A binder for this site faces a chemical problem: it must cover hydrophobic side chains on a helical surface while accommodating the arginines and glutamates among them. The target is a response regulatory domain-containing protein, and the binder is a 65-residue minibinder with two helices. All structures and outcomes here come from computation, not from measurement.

Target sequence: MTEMAKALLVDDRKDNLLALEAILQGLPVQSVAVESGEAALKRLLVDDFAVILLDAQMPDMDGFETASHIKRRERTRHVPIIFLTAADRDAQLALRGYAVGAVDYLTKPFDPWVLRAKVSIFVDLWTKSRQLAAQSEAVRAREAQWRSLAEAVDAATAQLRSDDPQARERAVELLEQARWRSGT

Starting binder: MSKKEKKIIKKLQKRRIKGLNALIKIIRKSDSNKEALEYVEAYAQVMAVDRVYEGIEIPEELLKD

A model of the two together, with the target as the first chain:
């Protein structure tokens, strides 16, 4: 299990992306930086992310429009979005962020410790959700194996309760089929 | 799932298959359907216990071959 959580960093300025990457360094998360809302939407088609750090003000497609597109798609609407915005506009932008379904909001310049803490929460949640999903699938597979074996034993029992001279051969066939389904 | 839990599950799978192979051989050598049925019913009891063991953490020593 080497799958690492990913964080999508969306900002039109490269120096902002580099600063975010530096702040997140050392967390168990892979940073994926993109320079536009359109690039973010394209990347979300091919990758799974634990959190999106989304600059609110970008040329062409701004952060709120980008978030709206993310939240409309069933596949991506559950991915947590944290908006990053300038302090002098944060009251009105915060209300717009929550209206499009963001889970949090940070004003620039943000405290690196606060950003790391918020990202760590979503990375941990993503990691635990993946572990639970894998564990649930494994439990279901093992239960299917037990059910298949129990059915074969019941069928073999029913054969052996008859007076049929071929009952033992049929019982063996049923049990051999269950052996193949259980993986040897 | 922990490394210990994975090891217990592997041991139970090995016991199940080994027991099933032995059962198949015994049925083939049985002289009657009644004799074979007794072995199938014994195996069913063992597998029911092992199925319960798969759902709990038990000491590895209790699962010796």
């Amino acid at each position: 299990m080497t799958e690492m959580a990913k964080a999508l960093l969306v900002d039109d300025r490269k120096d902002n992306l580099l600063a975010l990457e530096a702040i997140l360094q050392g967390l168990p998360v892979q940073s994926v930086a993109v320079e536009s809302g359109e690039a973010a939407l394209k990347r979300l088609l091919v990758d799974d992310f634990a959190v999106i750090l989304l600059d609110a003000q970008m040329p062409d497609m701004d952060g709120f429009e980008t978030a709206s597109h993310i939240k409309r798609r069933e596949r991506t609407r559950h991915v947590p979005i944290i908006f990053l915005t300038a302090a002098d506009r944060d009251a009105q932008l915060a209300l717009r962020g929550y209206a499009v379904g963001a889970v949090d909001y940070l004003t620039k310049p943000f405290d690196p410790w606060v950003l790391r803490a918020k990202v760590s929460i979503f990375v941990d949640l993503w990691t635990k959700s993946r572990q639970l999903a894998a564990q649930s699938e494994a439990v279901r597979a093992r239960e299917a194996q037990w059910r298949s074996l129990a059915e074969a034993v019941d069928a073999a029992t029913a054969q052996l309760r008859s007076d049929d001279p071929q009952a033992r051969e049929r019982a063996v066939e049923l049990l051999e089929q269950a052996r193949w389904r259980s993986g040897t | 799932m922990s490394k210990k839990e994975k090891k217990i599950i592997k041991k139970l799978q090995k016991r199940r298959i080994k027991g099933l192979n032995a059962l198949i051989k015994i049925i083939r050598k049985s002289d009657s359907n009644k004799e074979a049925l007794e072995y199938v019913e014994a195996y069913a009891q063992v597998m029911a216990v092992d199925r319960v063991y798969e759902g709990i953490e038990i000491p590895e020593e209790l699962l010796k071959d």

Residues numbered up to 65 below are the binder's, and those above 130 are the target's. Each trial is compared with the working design, the best binder so far.

## Trial 1

What do I17Q/N33D/L37F/Y43M do to the starting binder?

Prediction: The effect is strongly negative, and the swaps are dropped. Originally, N33 in helix 2 hydrogen-bonds to target R168 and the backbone of S162 and D164, while L37 and Y43 cover L160 and V153, respectively. The variant cannot be placed reliably, so its contacts are unknown. Aspartate lacks asparagine's donor group and may repel D164, but any of the swaps could contribute.

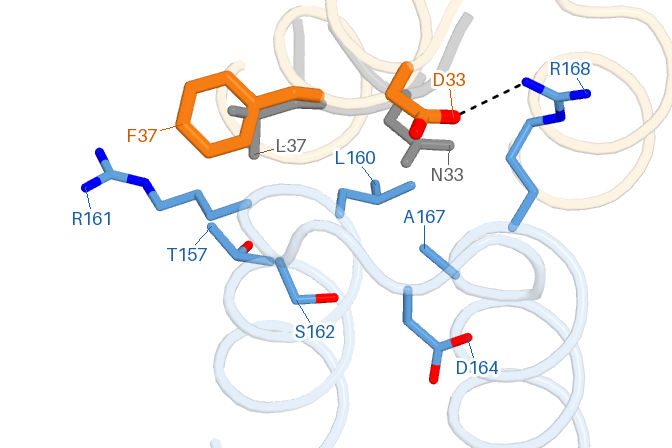
N33D/L37F near target L160, R161, D164 and R168, with old side chains gray, new ones orange and target residues blue. Dashes in these pictures mark polar contacts in a single prediction; a bond that most other predictions lack is treated as absent in the text.

## Trial 2

How does helix 1 respond to R16K/I24T?

Prediction: The variant is less likely to bind, by the model, and is set aside. R16 hydrogen-bonds to target Q145 and lies against W146 and L149, whereas lysine finds no lasting partner. T24 keeps isoleucine's contacts with V172 and L175 but loses E176 and R179. Either loss of coverage could explain the result.

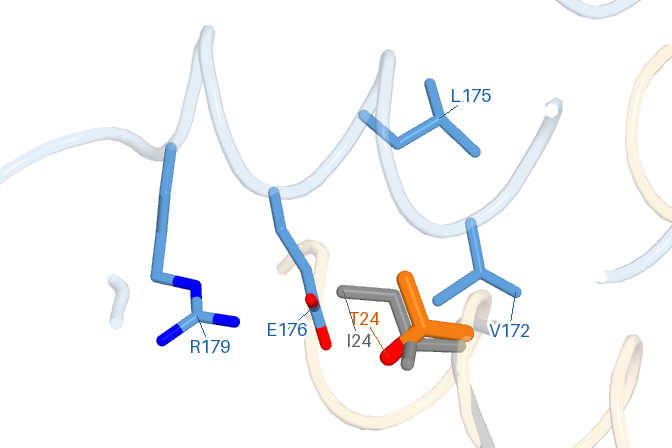
I24T beside target V172, L175, E176 and R179.

## Trial 3

What follows from R28I/A44I, one swap in each helix?

Prediction: The predicted effect is negative, so the starting binder stays. I28 still touches target V172 but cannot form arginine's salt bridge to E176. I44 meets V153 more fully than alanine does, yet elsewhere the binder's E54 loses its bridge to R142. The added hydrophobic contact apparently fails to repay the lost polar pairings.

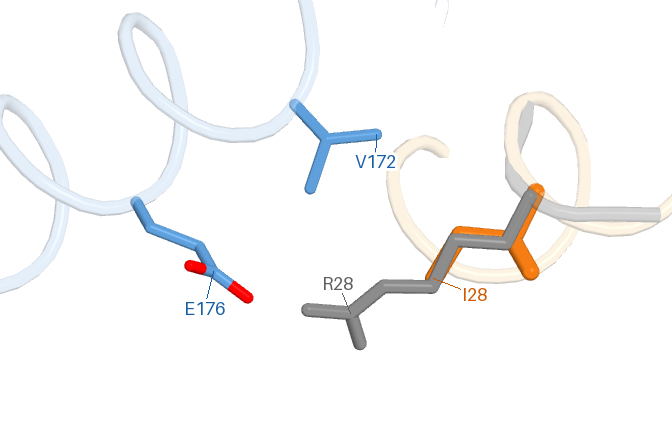
R28I beside target V172 and E176.

## Trial 4

How does the binder fare with L12H/N21S/D31K/N33Q?

Prediction: By the model it is more likely to bind, and all four swaps enter the working design. Q33 trades asparagine's hydrogen bonds to target D164 and R168 for one to the L160 backbone, keeps the S162 bond and rests against A167. Its longer reach may suit this helix end, though no swap is tested alone. S21 preserves the hydrogen bond to R179, while positions 12 and 31 still make little or no contact.

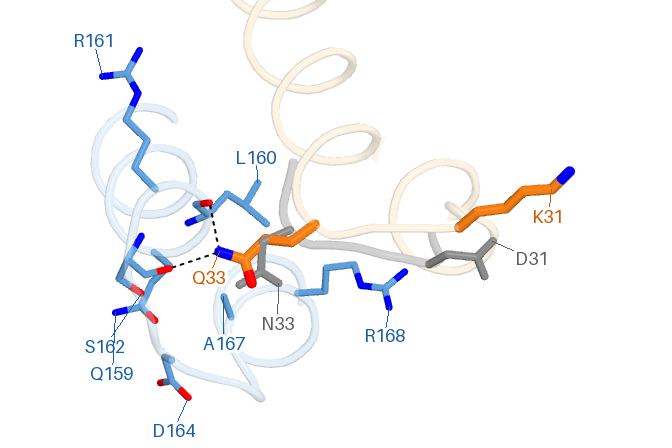
N33Q/D31K near target L160, S162, A167 and R168.

## Trial 5

What happens with L23K/R28K/R51L?

Prediction: The model finds binding far less likely, and nothing is kept. In the working design, L23 covers target L175, and R51 in helix 2 pairs with E143 while lying against W146. No dependable complex emerges for the variant. Placing a charge against leucine and removing the E143 salt bridge are both plausible causes.

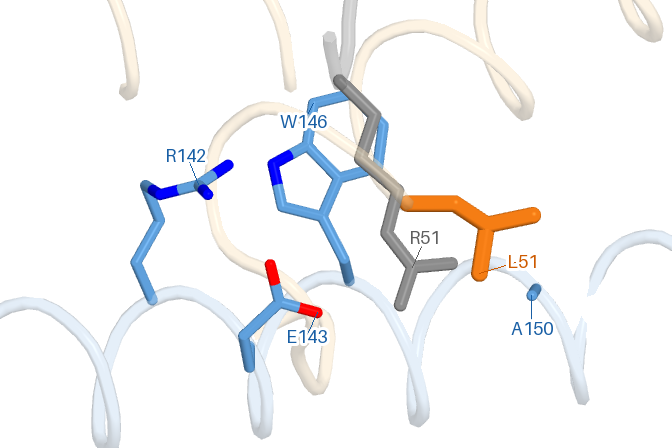
R51L laid onto the earlier design's pose, near target R142, E143, W146 and A150.

## Trial 6

Does R28K/E35D change the picture?

Prediction: The effect is about neutral, and the working design stands. Lysine reproduces arginine's salt bridge to target E176 and its contact with V172, suggesting that either positive side chain serves here. Position 35 has no steady partner before or after. This also points to L23K or R51L as the trouble in trial 5.

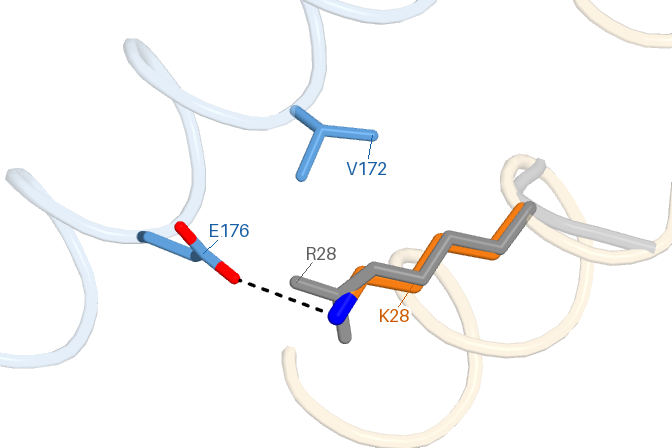
R28K beside target V172 and E176.

## Trial 7

What is the effect of L20R/K31H/D50A?

Prediction: It is strongly negative, and the swaps are discarded. L20 in helix 1 sits against target L149 and R179, so arginine would bring charge to a hydrophobic contact beside another positive residue. D50A also shortens a side chain that touches W146. These explanations remain inferences, since the variant's placement is uncertain.

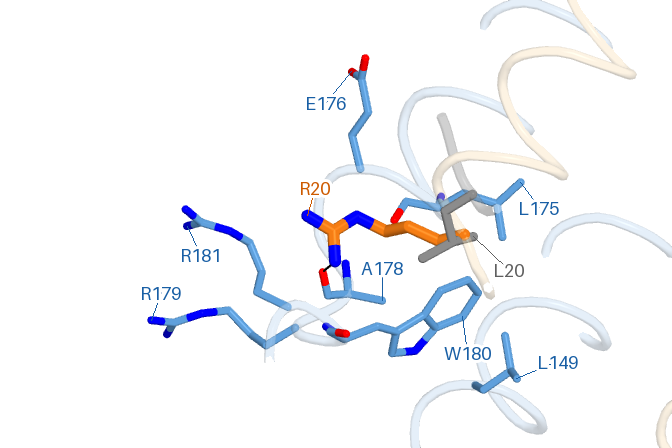
L20R among target L149, L175, A178 and R179.

## Trial 8

How does R28K/P59K compare with the working design?

Prediction: The predicted effect is positive, and both swaps carry forward. K28 again preserves the contacts with target V172 and E176, while position 59 has no steady contact in either form. Elsewhere, L20 gains L175 and E54 regains its bridge to R142, both lost in trial 4. Since R28K brings no gain in trial 6, P59K is the likelier contributor, perhaps because removing proline steadies helix 2.

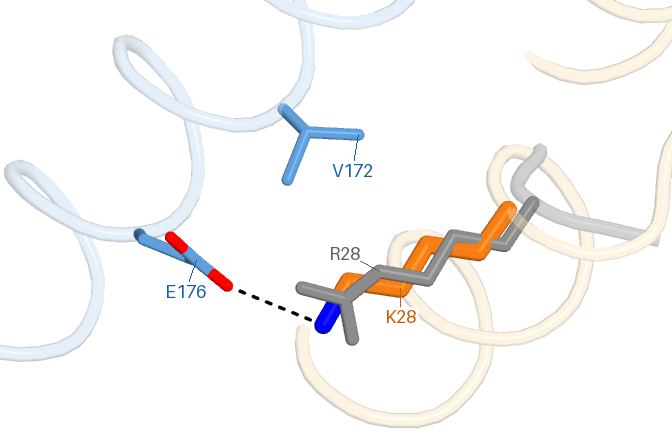
R28K with target V172 and E176.

## Trial 9

Where do S21M/A44M/E54V lead?

Prediction: Binding becomes much less likely in the model, so none is adopted. The swaps remove the groups through which S21 bonds to target R179 and E54 bonds to R142 and W146. They also add bulk at position 44, near V153. Without a trustworthy structure, lost polar bonds cannot be distinguished from crowding.

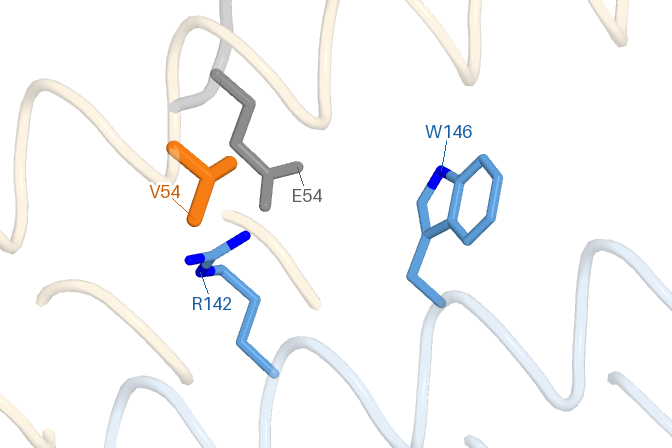
E54V beside target R142 and W146.

## Trial 10

What does the model make of I9L/Y43K/Q45E?

Prediction: It rates the variant more likely to bind, making this the working design. L9 in helix 1 settles against target A138 and R142, where isoleucine has no steady contact. Leucine's different branching may fit better. K43 gives up tyrosine's contact with V153, which therefore seems dispensable, and position 45 stays off the interface. The three contributions are not separated.

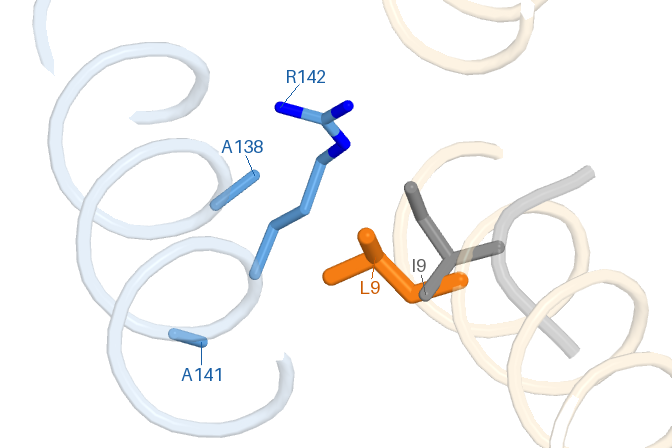
I9L near target A138, A141 and R142.

## Trial 11

How do M1E/R51I/G55Y affect the design?

Prediction: Their predicted effect is strongly negative, and they are dropped. E1 loses methionine's contacts with target E137 and A138. I51 touches W146 and L149 but forfeits arginine's salt bridge to E143 and the backbone hydrogen bond with R142. Y55 adds a hydrogen bond to E143, which may be a poor substitute for a charge pair.

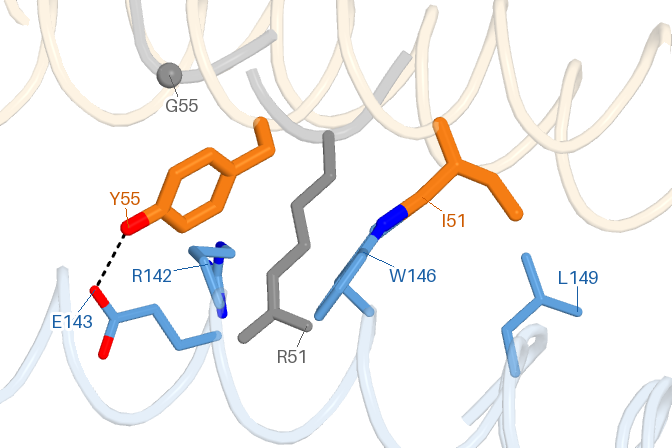
R51I/G55Y near target R142, E143, W146 and L149.

## Trial 12

What comes of I17L/I27V/E54D/I58F?

Prediction: Modelled binding is essentially unchanged, so the working design remains. L17 still meets target R179 and S182, V27 still meets V172, and D54 retains glutamate's bonds to R142 and W146. Similar chemistry seems to do similar work. F58 reaches A138, V139 and R142, where isoleucine only grazes R142, but the set gains nothing overall.

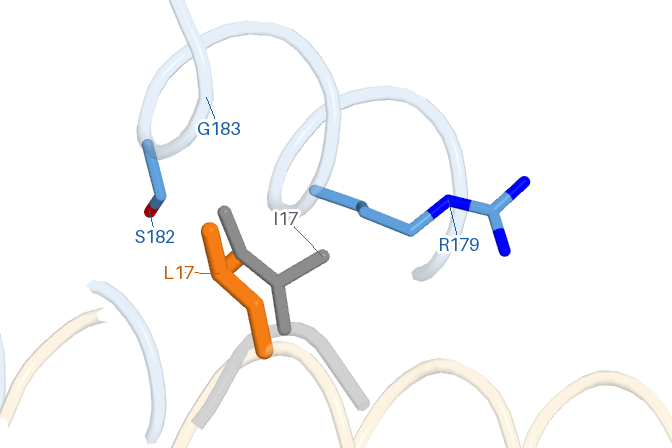
I17L beside target R179, S182 and G183.

## Trial 13

Which way does S21W/G55E move the design?

Prediction: The effect is negative, and neither swap is kept. Tryptophan leans on target R179 but loses serine's hydrogen bond to it. E55 gains a salt bridge to R142, while the binder's M1 and L9 lose contact with A138. The losses along the first helix and its leading end may outweigh the new bridge.

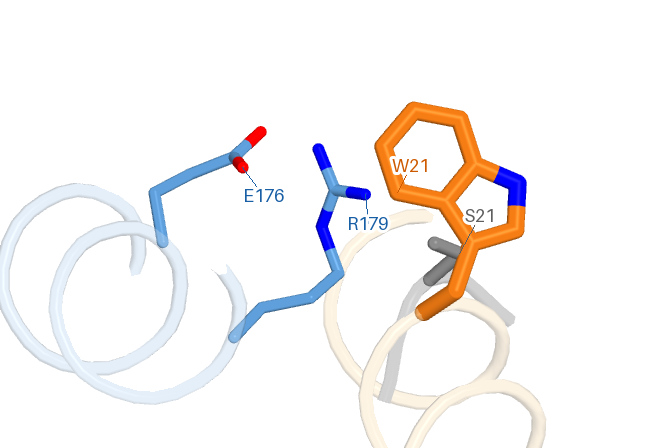
S21W near target E176 and R179.

## Trial 14

What should be expected from S21D/A36K?

Prediction: This variant is far less likely to bind, by the model, and is set aside. A36 in helix 2 nestles against target L160 and R168, where lysine could cause both crowding and repulsion. Aspartate at 21 could in principle pair with R179, serine's partner, so A36K is the more obvious suspect. There is no reliable complex to check this against.

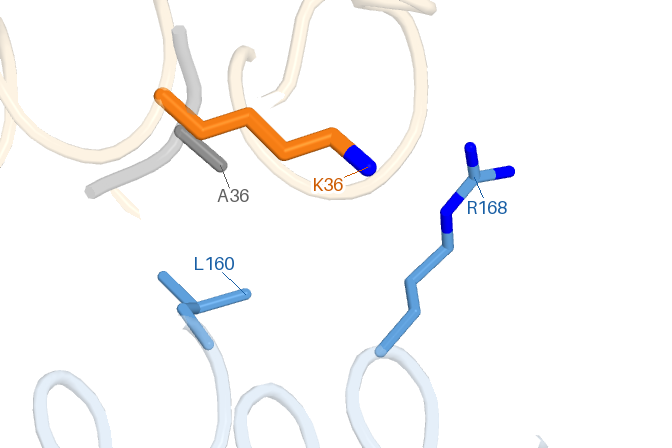
A36K beside target L160 and R168.

## Trial 15

How does Q13M/L37F turn out?

Prediction: A large negative effect is predicted, leaving the working design in place. M13 keeps the contact with target Q145 and adds S182, while F37 adds T157 to leucine's L160 and R161. However, the binder's E41 loses its salt bridge to R161, V40 loses T157 and M47 loses A150. The ring may disturb the seating of helix 2, which would also fit trial 1.

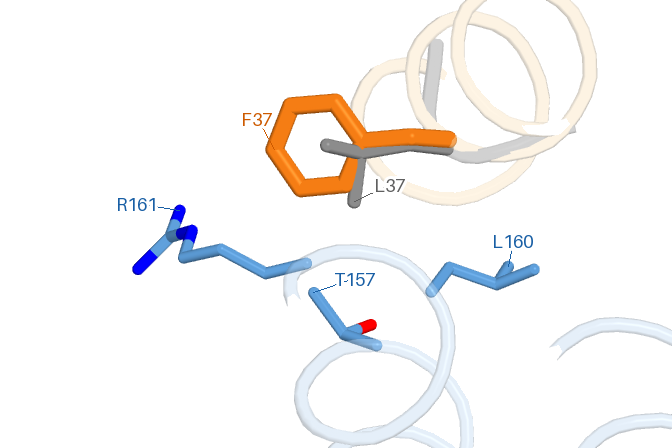
L37F among target T157, L160 and R161.

## Trial 16

What results from E5V/E41F/E54M/L62A?

Prediction: The model makes binding much less likely, and the swaps are discarded. F41 finds no steady partner in place of the bridge to target R161. M54 still touches W146 but loses the hydrogen bond to it and the bridge to R142. V5 gives up A134, and A62 picks up Q135. Removing two acids that pair with arginines is the likeliest cause.

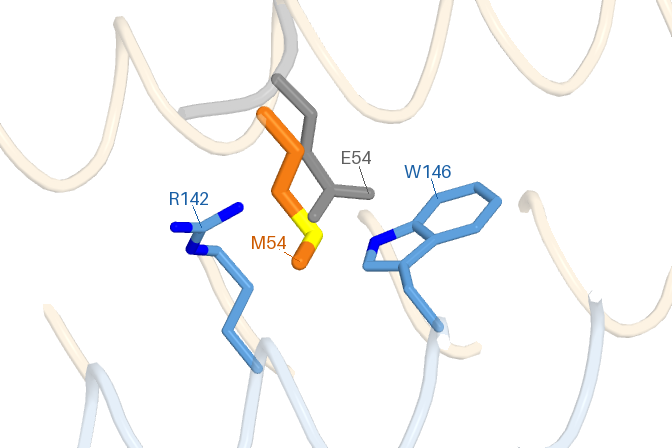
E54M beside target R142 and W146.

## What the target wants

The best design overall comes from trial 10 and carries I9L/L12H/N21S/R28K/D31K/N33Q/Y43K/Q45E/P59K. Its interface is confidently modelled, and it is predicted to be far more likely to bind than the starting binder.

Final binder: MSKKEKKILKKHQKRRIKGLSALIKIIKKSKSQKEALEYVEAKAEVMAVDRVYEGIEIKEELLKD

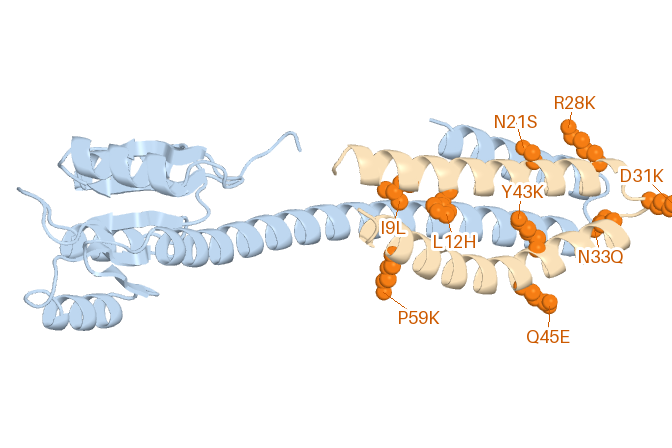
The whole final complex, with the target pale blue, the binder pale orange and side chains that differ from the start as orange spheres.

The predictions favor an aliphatic core, with binder L20, L23, I24 and I27 covering target L149, V172 and L175. On helix 2, A36, L37 and V40 surround L160, and M47 meets W146 and V153. Leucine at 9 extends the contact to A138 and R142.

Around that core, they favor matched polar groups: a positive residue at 28 for target E176, arginine at 51 for E143, and acids at 41 and 54 for R161 and R142. Hydrogen bonds come from arginine at 16 to Q145, a small neutral polar residue at 21 to R179, and glutamine at 33 to the backbone of L160 and S162.

They disfavor charge at 20 or 23, bulkier residues at 36 or 37, and hydrophobic replacements for the salt bridges. Because every trial combines swaps, these preferences are inferences, best supported where a pattern recurs, as at positions 28, 37, 51 and 54.